# Side-chain swaps in a nanobody against a DUF2283 protein

The target is a DUF2283 domain-containing protein from the DPANN group.

Target sequence: MASSVLSSKSDNFLYDGRADTLYISRKKSGEKVAGSIEIANILIDITSEGRIVGIEINEVSEFLKNLNIDTNILNGIETASFSVFPKRNGVLYFFIEIKNPELHRKIPLPVITPENFNRQSSA

Starting nanobody, numbered sequentially along the chain: QVQLVESGGGLVRTGGSLRLSCAASGSNFYIDNVKWYRQAPGLQREWIATIRESGLIKYASSVEGRFTGSRENEETVYLYLNNLEPEDTAVYYCEVIINSTAGLYWGQGTQVTVSS

The predicted pose of the binder on its target:
Amino acid sequence: MASSVLSSKSDNFLYDGRADTLYISRKKSGEKVAGSIEIANILIDITSEGRIVGIEINEVSEFLKNLNIDTNILNGIETASFSVFPKRNGVLYFFIEIKNPELHRKIPLPVITPENFNRQSSA
Amino acid sequence: QVQLVESGGGLVRTGGSLRLSCAASGSNFYIDNVKWYRQAPGLQREWIATIRESGLIKYASSVEGRFTGSRENEETVYLYLNNLEPEDTAVYYCEVIINSTAGLYWGQGTQVTVSS
């Protein structure tokens, strides 16, 4: 039986401890970010095709503290990813998932945006 | 390897203006995001601006309205400092994320000195 490794852990990430910023990206080679949405300390990057490809969380330690999440999760991060899924009334909810050797948390982002922002309707 | 060079600092009077630049050199890369920081003597490093690949720019409240970022191209970013005050005196640094990878680079800094 061949086992498959889920490529869903392929999100690129960078924790900048000097800036206290976590960046998570699934942007593919050749994709260009055409716009960003800023909501509080969170920025969301979007391509011209409406694909959400990146999330940046500024002051991420303070953000975690305010959610009563152990900030040691930022030490030695092994994987980080984000998830976007629809909620009732046509809005999108965002989550991040961070894992280090000792801690693993799925963390809701306090941002809600209309689902239709993904569609850069020019028509 | 990638080399990151800040420039444009100098001595200016209160109310003056400067243009800082952050340029990365090397082959086959592009700058995703640039963050500007400053550090005054005896103080902690302060984030002042982020210039994103999309063109969106976020500023710290201490400089909003006075500082303007712009992206010249995929290798060079500017920060325009206007209406400078003595409290803006600091070494200014840029940090860059390159190629949507784990590449994080920062430069040696450029001194900005604002006199009365």
């Amino acid at each position: 039986m061949a086992s498959s490794v889920l490529s869903s852990k392929s999100d690129n990430f960078l924790y900048d401890g000097r800036a206290d910023t976590l960046y998570i990206s699934r942007k593919k080679s050749g994709e260009k970010v055409a716009g960003s949405i800023e909501i509080a300390n969170i920025l969301i990057d979007i391509t011209s095709e409406g694909r959400i490809v990146g999330i940046e969380i500024n002051e991420v330690s303070e953000f975690l503290k305010n959610l009563n999440i152990d900030t040691n999760i930022l030490n030695g991060i092994e994987t980080a990813s984000f998830s976007v899924f629809p909620k009732r009334n046509g809005v999108l909810y965002f989550f991040i998932e961070i894992k280090n050797p000792e801690l693993h948390r799925k963390i809701p982002l306090p941002v809600i945006t209309p689902e239709n922002f993904n569609r850069q309707s020019s028509a | 390897q990638v080399q990151l060079v800040e420039s444009g600092g100098g001595l200016v009077r209160t109310g003056g203006s400067l243009r800082l630049s952050c340029a990365a050199s090397g082959s086959n890369f592009y700058i995703d995001n640039v963050k500007w920081y400053r550090q005054a003597p005896g103080l902690q490093r302060e984030w002042i601006a982020t210039i994103r690949e999309s063109g969106l720019i976020k500023y710290a409240s201490s400089v909003e309205g006075r500082f303007t970022g712009s992206r010249e191209n995929e290798e060079t970013v500017y920060l325009y400092l206007n209406n400078l005050e003595p409290e803006d005196t600091a070494v200014y640094y840029c940090e860059v994320i390159i190629n949507s990878t784990a590449g994080l680079y920062w430069g040696q800094g450029t001194q900005v000195t604002v006199s009365s």

All structures and binding outcomes here are computed, not measured.

## Gly103 to Lys

The binder's Gly103, in CDR3, makes no steady contact with the target. Is lysine here a predicted upgrade over the starting design?

Yes, it is an upgrade and becomes the running best. Lys103 makes no steady contact either, but the binder's Asn99 gains a backbone hydrogen bond to target Ser25, and its Ala102 settles against target Phe13. CDR2 loses some packing. Replacing a flexible glycine may help by steadying CDR3.

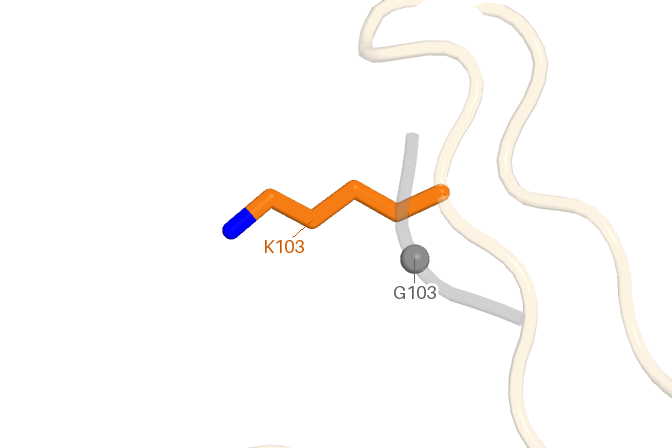
Gly103 to Lys, with the old residue gray and the new one orange; target residues, blue in close-ups, are too distant to appear here. The close-ups each come from a single predicted structure, whose polar contacts are dashed; the text goes by what most predictions agree on, which may be fewer bonds.

## Ala102 to Lys

The binder's Ala102, in CDR3, rests against target Asn12 and Phe13. Does lysine leave predicted affinity intact?

No, it drops sharply. The design has no reliable binding pose, perhaps because a long, charged side chain cannot fit where a methyl group sits.

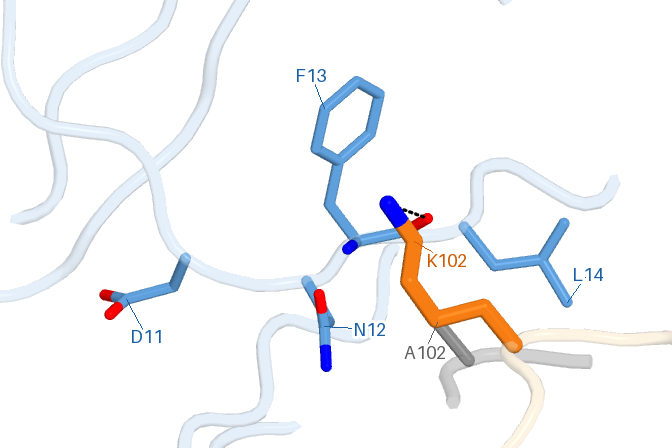
Ala102 to Lys, with target Asp11, Asn12, Phe13 and Leu14.

## Glu53 to Leu

In CDR2, the binder's Glu53 forms a salt bridge with target Lys27, touches target Val33 and hydrogen-bonds to that valine's backbone. With leucine here, should we expect improvement?

No, expect a steep decline. No convincing complex emerges. Leucine can supply neither polar interaction, which probably explains the loss.

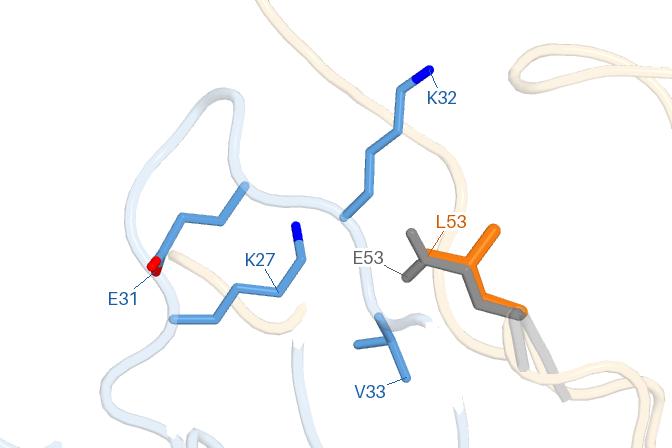
Glu53 to Leu, with target Lys27, Glu31, Lys32 and Val33.

## Ser54 to Pro

The binder's Ser54, in CDR2, lies against target Gly35 and Ser36 and hydrogen-bonds to the latter. What does proline do to predicted engagement?

It probably weakens it. Pro54 touches target Ala34 instead, and the binder's Leu56 leaves target Ser36. A new hydrogen bond from binder Asn33 to target Glu56 apparently cannot make up for losing the serine's hold.

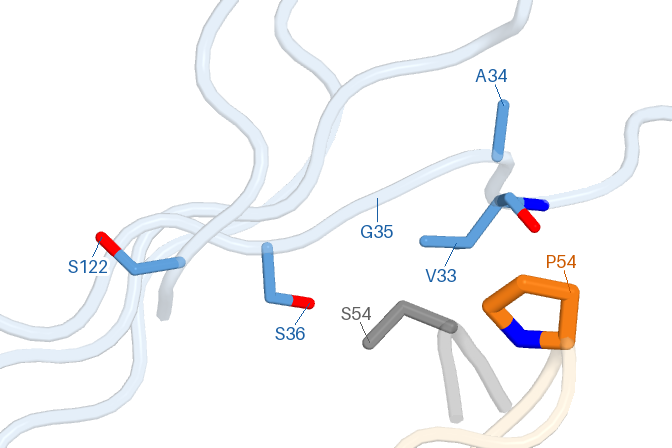
Ser54 to Pro, with target Val33, Ala34, Gly35 and Ser36.

## Arg52 to Tyr

The binder's Arg52, in CDR2, touches target Leu43 and forms salt bridges with target Asp45 and Glu56. Does tyrosine improve predicted recognition?

No, recognition worsens. Tyr52 lies against target Leu43 and Glu56 and hydrogen-bonds to the glutamate, but the salt bridges are gone. A neutral donor seems only a partial substitute for positive charge at this acidic patch.

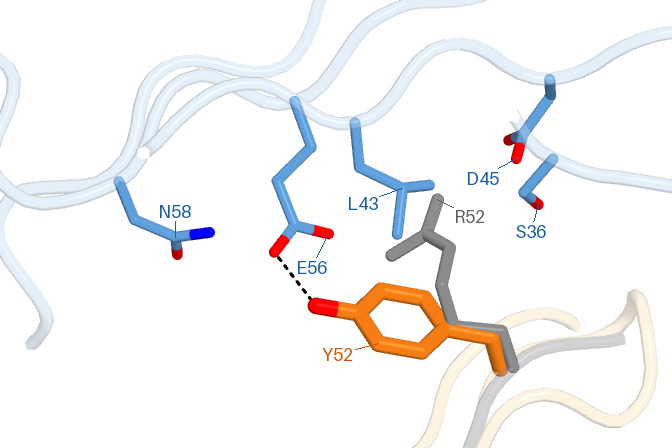
Arg52 to Tyr, with target Leu43, Asp45 and Glu56.

## Arg52 to Leu

The running best retains Arg52, beside target Leu43 and paired with target Asp45 and Glu56. Is leucine a predicted upgrade?

No, it is a large downgrade, with no dependable pose. Leucine lacks even tyrosine's hydroxyl, so it likely leaves the acidic patch without a partner.

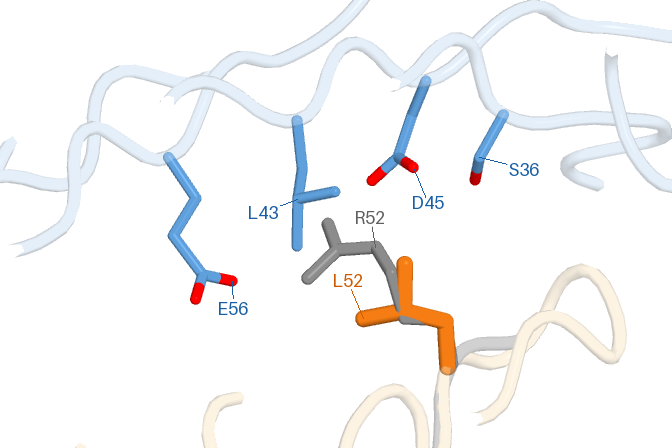
Arg52 to Leu, with target Leu43, Asp45 and Glu56.

## Glu53 to Arg

The binder's Glu53 pairs with target Lys27 and contacts target Val33. Does arginine leave predicted affinity intact?

No, it falls steeply, and the binder's placement becomes uncertain. The charge reversal plausibly turns attraction to the target's lysine into repulsion.

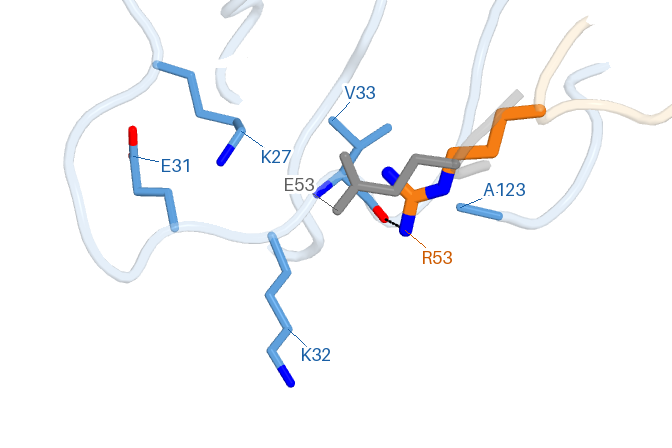
Glu53 to Arg, with target Lys27, Glu31, Lys32 and Val33.

## Arg52 to Glu

The binder's Arg52 bridges target Asp45 and Glu56 alongside target Leu43. Should we expect glutamate to improve the design?

No, expect a major decline. No trustworthy pose is found, probably because the swap brings negative charge to an already acidic surface.

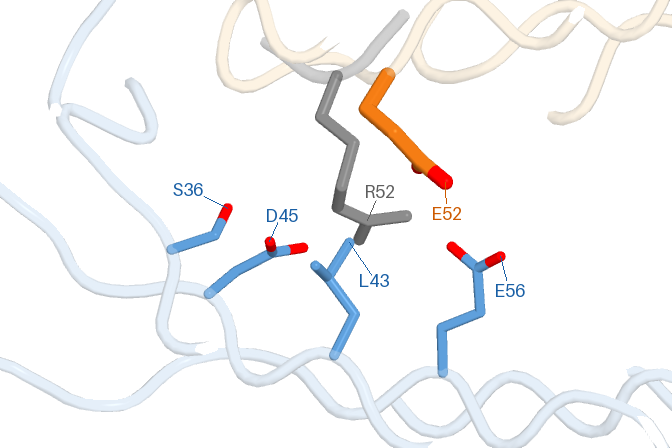
Arg52 to Glu, with target Leu43, Asp45 and Glu56.

## Lys35 to Arg

The binder's Lys35, in CDR1, forms a salt bridge with target Glu56 and hydrogen bonds with target Tyr23 and Asn58. How does arginine affect predicted engagement?

Engagement is probably weaker. Arg35 keeps the salt bridge but not the hydrogen bonds. Lysine's compact tip seems to fit among these partners better than arginine's broad, flat one.

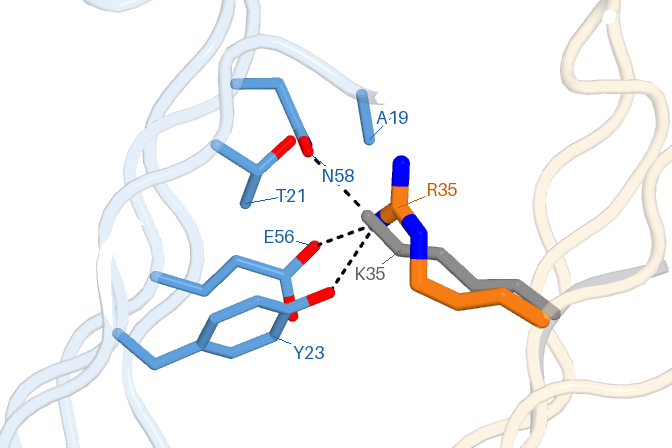
Lys35 to Arg, with target Tyr23, Glu56 and Asn58.

## Leu104 to Phe

In CDR3, the binder's Leu104 sits against target Leu14 and Asp16. Does phenylalanine improve predicted recognition?

No, recognition worsens. Phe104 keeps target Leu14 but loses Asp16, suggesting that a rigid ring fits this surface less well than a branched chain.

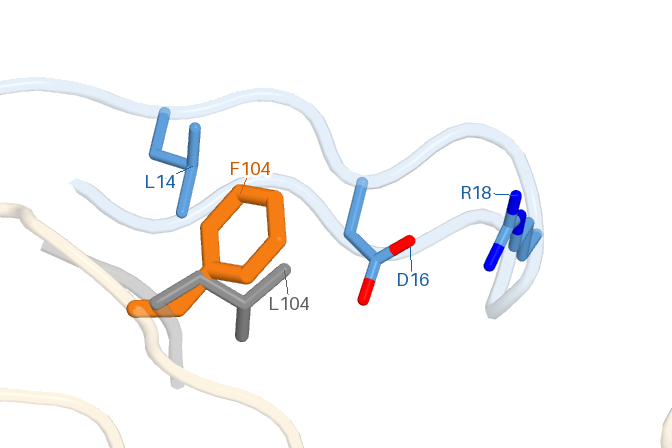
Leu104 to Phe, with target Leu14, Asp16 and Arg18.

## Ser100 to Thr

The binder's Ser100, in CDR3, makes a backbone hydrogen bond to target Asn12. Is threonine a predicted upgrade over the running best?

Yes, and this design becomes the running best. Thr100 keeps that bond and also leans on target Lys27, likely helped by its extra methyl group. The gain comes although binder Asp32 loses its salt bridge to that lysine and binder Glu53 loses its hydrogen bond to target Val33.

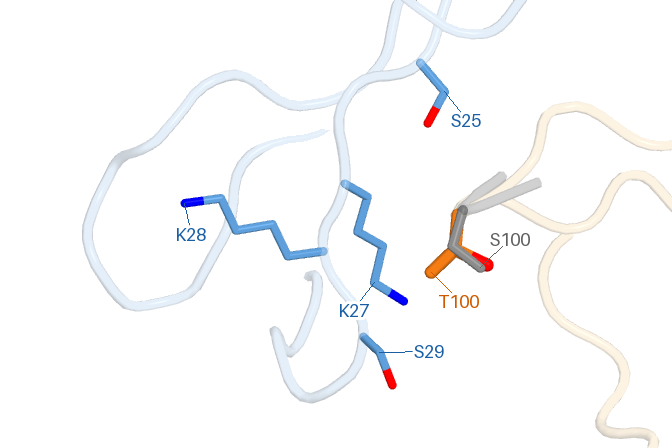
Ser100 to Thr, with target Ser25, Lys27, Lys28 and Ser29.

## Leu104 to Trp

The binder's Leu104 still touches target Leu14 and Asp16. Does tryptophan leave predicted affinity intact?

No, it drops heavily. Like phenylalanine, Trp104 keeps only target Leu14. The binder gains contacts with target Arg18 and Leu43, but its Lys35, Glu95 and Asn99 lose hydrogen bonds to target Asn58, Tyr23 and Asp45, respectively. The bulky ring may shift the whole binder.

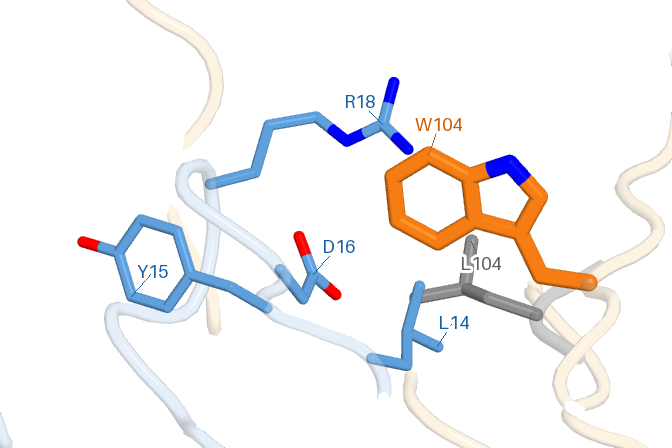
Leu104 to Trp, with target Leu14, Tyr15, Asp16 and Arg18.

## Thr101 to Tyr

The binder's Thr101, in CDR3, only grazes target Asn12. With tyrosine here, should we expect improvement?

No, expect a decline. Tyr101 reaches target Ser25 and hydrogen-bonds to target Asp45, but binder Asn99 loses its backbone bond to Ser25 and its contact with target Lys27. The ring seems to win its contacts at its neighbor's expense.

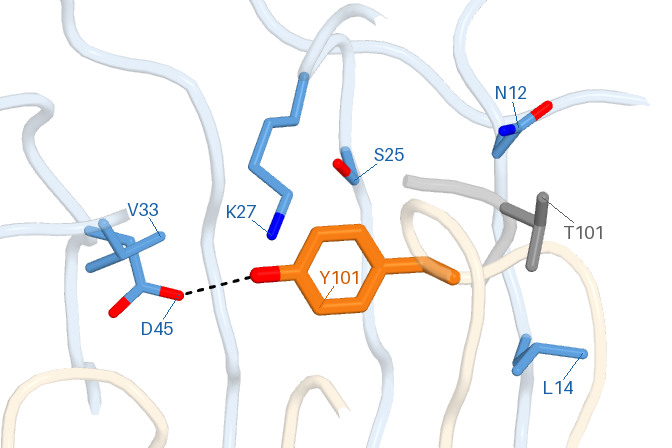
Thr101 to Tyr, with target Asn12, Ser25, Lys27 and Asp45.

## Ile97 to Ser

The binder's Ile97, in CDR3, rests on target Tyr23. What does serine do to predicted engagement?

It probably weakens it greatly, as no credible pose remains. A small, polar serine likely cannot cover the aromatic ring as isoleucine does.

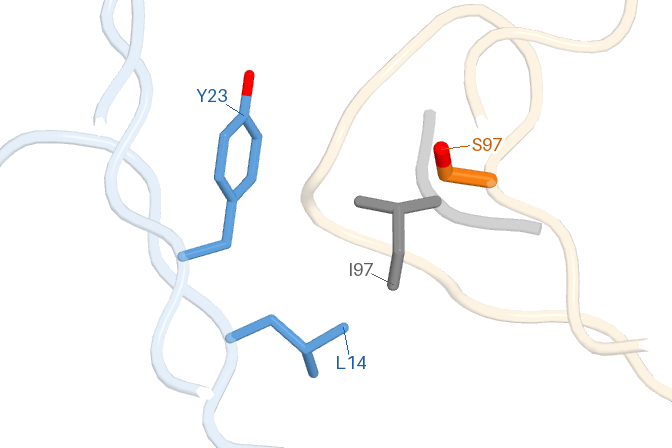
Ile97 to Ser, with target Leu14 and Tyr23.

## Leu56 to Glu

In CDR2, the binder's Leu56 touches target Ser36. Does glutamate improve predicted recognition?

No, recognition becomes much worse. The new glutamate lies near target Glu38, and binder Lys58 loses its packing against that residue. Repulsion between the acids probably outweighs polar contacts gained with target Lys27, Lys32 and Val33.

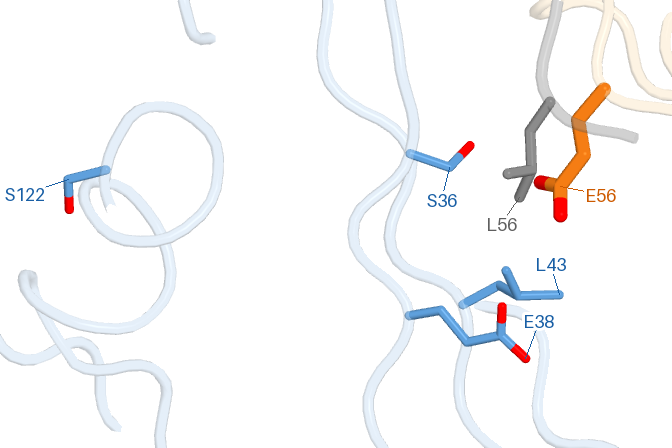
Leu56 to Glu, with target Ser36, Glu38 and Leu43.

## Glu53 to Val

The binder's Glu53 now pairs with target Lys27 and lies against target Val33. Is valine a predicted upgrade?

No, it is a severe downgrade. Val53 keeps the Val33 contact but loses the salt bridge, and hydrogen bonds to target Tyr23 and Asn58 disappear elsewhere. Binder Asp32 pairs with target Lys27 again without rescuing the design. Together with the leucine and arginine results, this suggests the negative charge matters at position 53 itself.

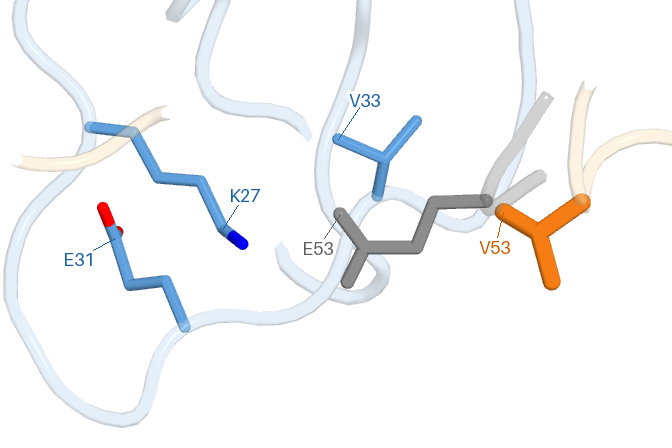
Glu53 to Val, with target Lys27, Glu31 and Val33.

## Gly55 to Ser

The binder's Gly55, in CDR2, has no lasting target contact. Does serine leave predicted affinity intact?

No, it drops. Ser55 has no lasting contact either, while binder Asn99 loses its hydrogen bonds to target Ser25 and Asp45. The local contacts do not explain this, though the loop may need glycine's backbone freedom.

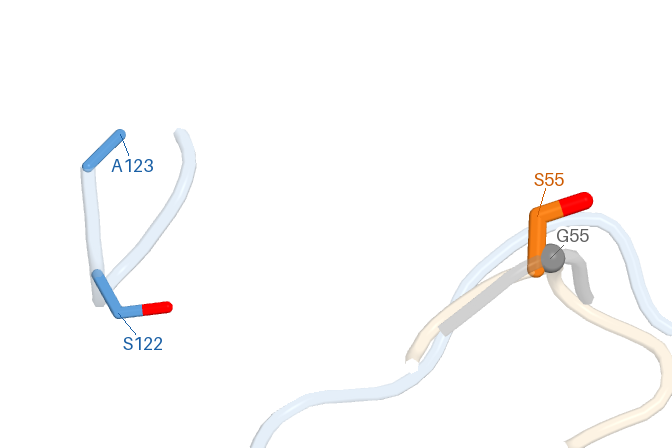
Gly55 to Ser, with target Ser122 and Ala123.

## Leu56 to Phe

In the running best, the binder's Leu56 contacts only target Ser36. Should we expect phenylalanine to improve the design?

Yes, improvement is expected, and the swap is carried forward. Phe56 spreads across target Ser36, Glu38 and Leu43, and binder Ser54 gains contact with target Val33, although binder Lys35 loses its hydrogen bond to target Tyr23. The ring likely helps by covering more surface without glutamate's charge conflict.

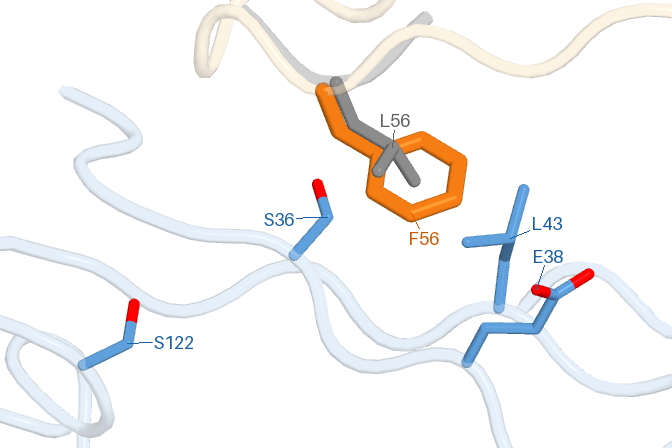
Leu56 to Phe, with target Ser36, Glu38 and Leu43.

## Asn99 to Arg

The binder's Asn99, in CDR3, touches target Lys27, hydrogen-bonds to target Asp45 and uses its backbone to bond with target Ser25. How does arginine affect predicted engagement?

Engagement is probably far weaker. Arg99 keeps the backbone bond and forms a salt bridge with target Asp45, but also brings positive charge close to target Lys27. A short, neutral side chain seems better suited to a spot between opposite charges.

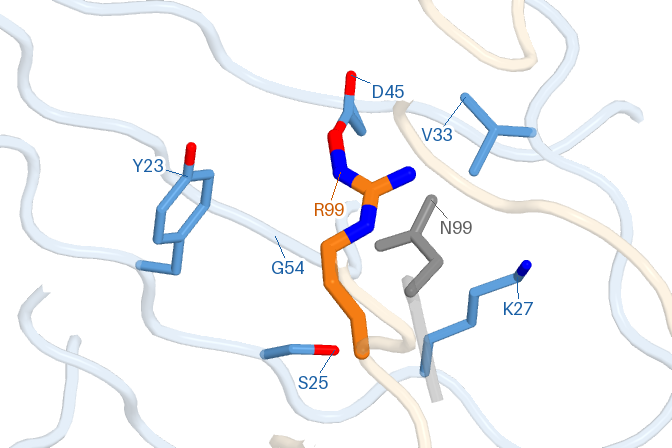
Asn99 to Arg, with target Ser25, Lys27 and Asp45.

## What this target wants from a binder

The best design overall combines Gly103 to Lys, Ser100 to Thr and Leu56 to Phe. It is predicted to bind far better than the starting nanobody, with moderate confidence in the modelled interface.

Final sequence: QVQLVESGGGLVRTGGSLRLSCAASGSNFYIDNVKWYRQAPGLQREWIATIRESGFIKYASSVEGRFTGSRENEETVYLYLNNLEPEDTAVYYCEVIINTTAKLYWGQGTQVTVSS

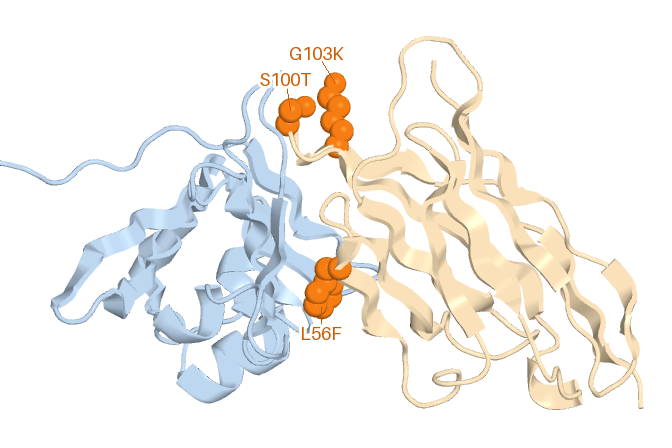
The final complex, with the target pale blue, the binder pale orange and the changed side chains as orange spheres.

The predictions favor matched charges: binder Arg52 at target Asp45 and Glu56, binder Glu53 at target Lys27, and binder Lys35 at target Glu56 and Asn58. Binder Lys58 also pairs with target Glu38, though no swap tests it. Elsewhere in CDR2, they favor Ser54 for its hydrogen bond to target Ser36, glycine at 55, and an aromatic ring at 56 reaching target Leu43.

In CDR3, they favor hydrophobic Ile97 on target Tyr23, neutral Asn99 between target Lys27 and Asp45, and Thr100 against that lysine. Small Ala102 suits target Asn12 and Phe13, and branched Leu104 suits target Leu14. Lysine is preferred to glycine at 103, apparently for an indirect effect.

They argue against removing or reversing the charges at binder positions 52 and 53, placing an acid at 56 or arginine at 35 or 99, putting proline at 54, and adding bulk at 101, 102 or 104. A new contact appears to help only when the interactions around it largely survive.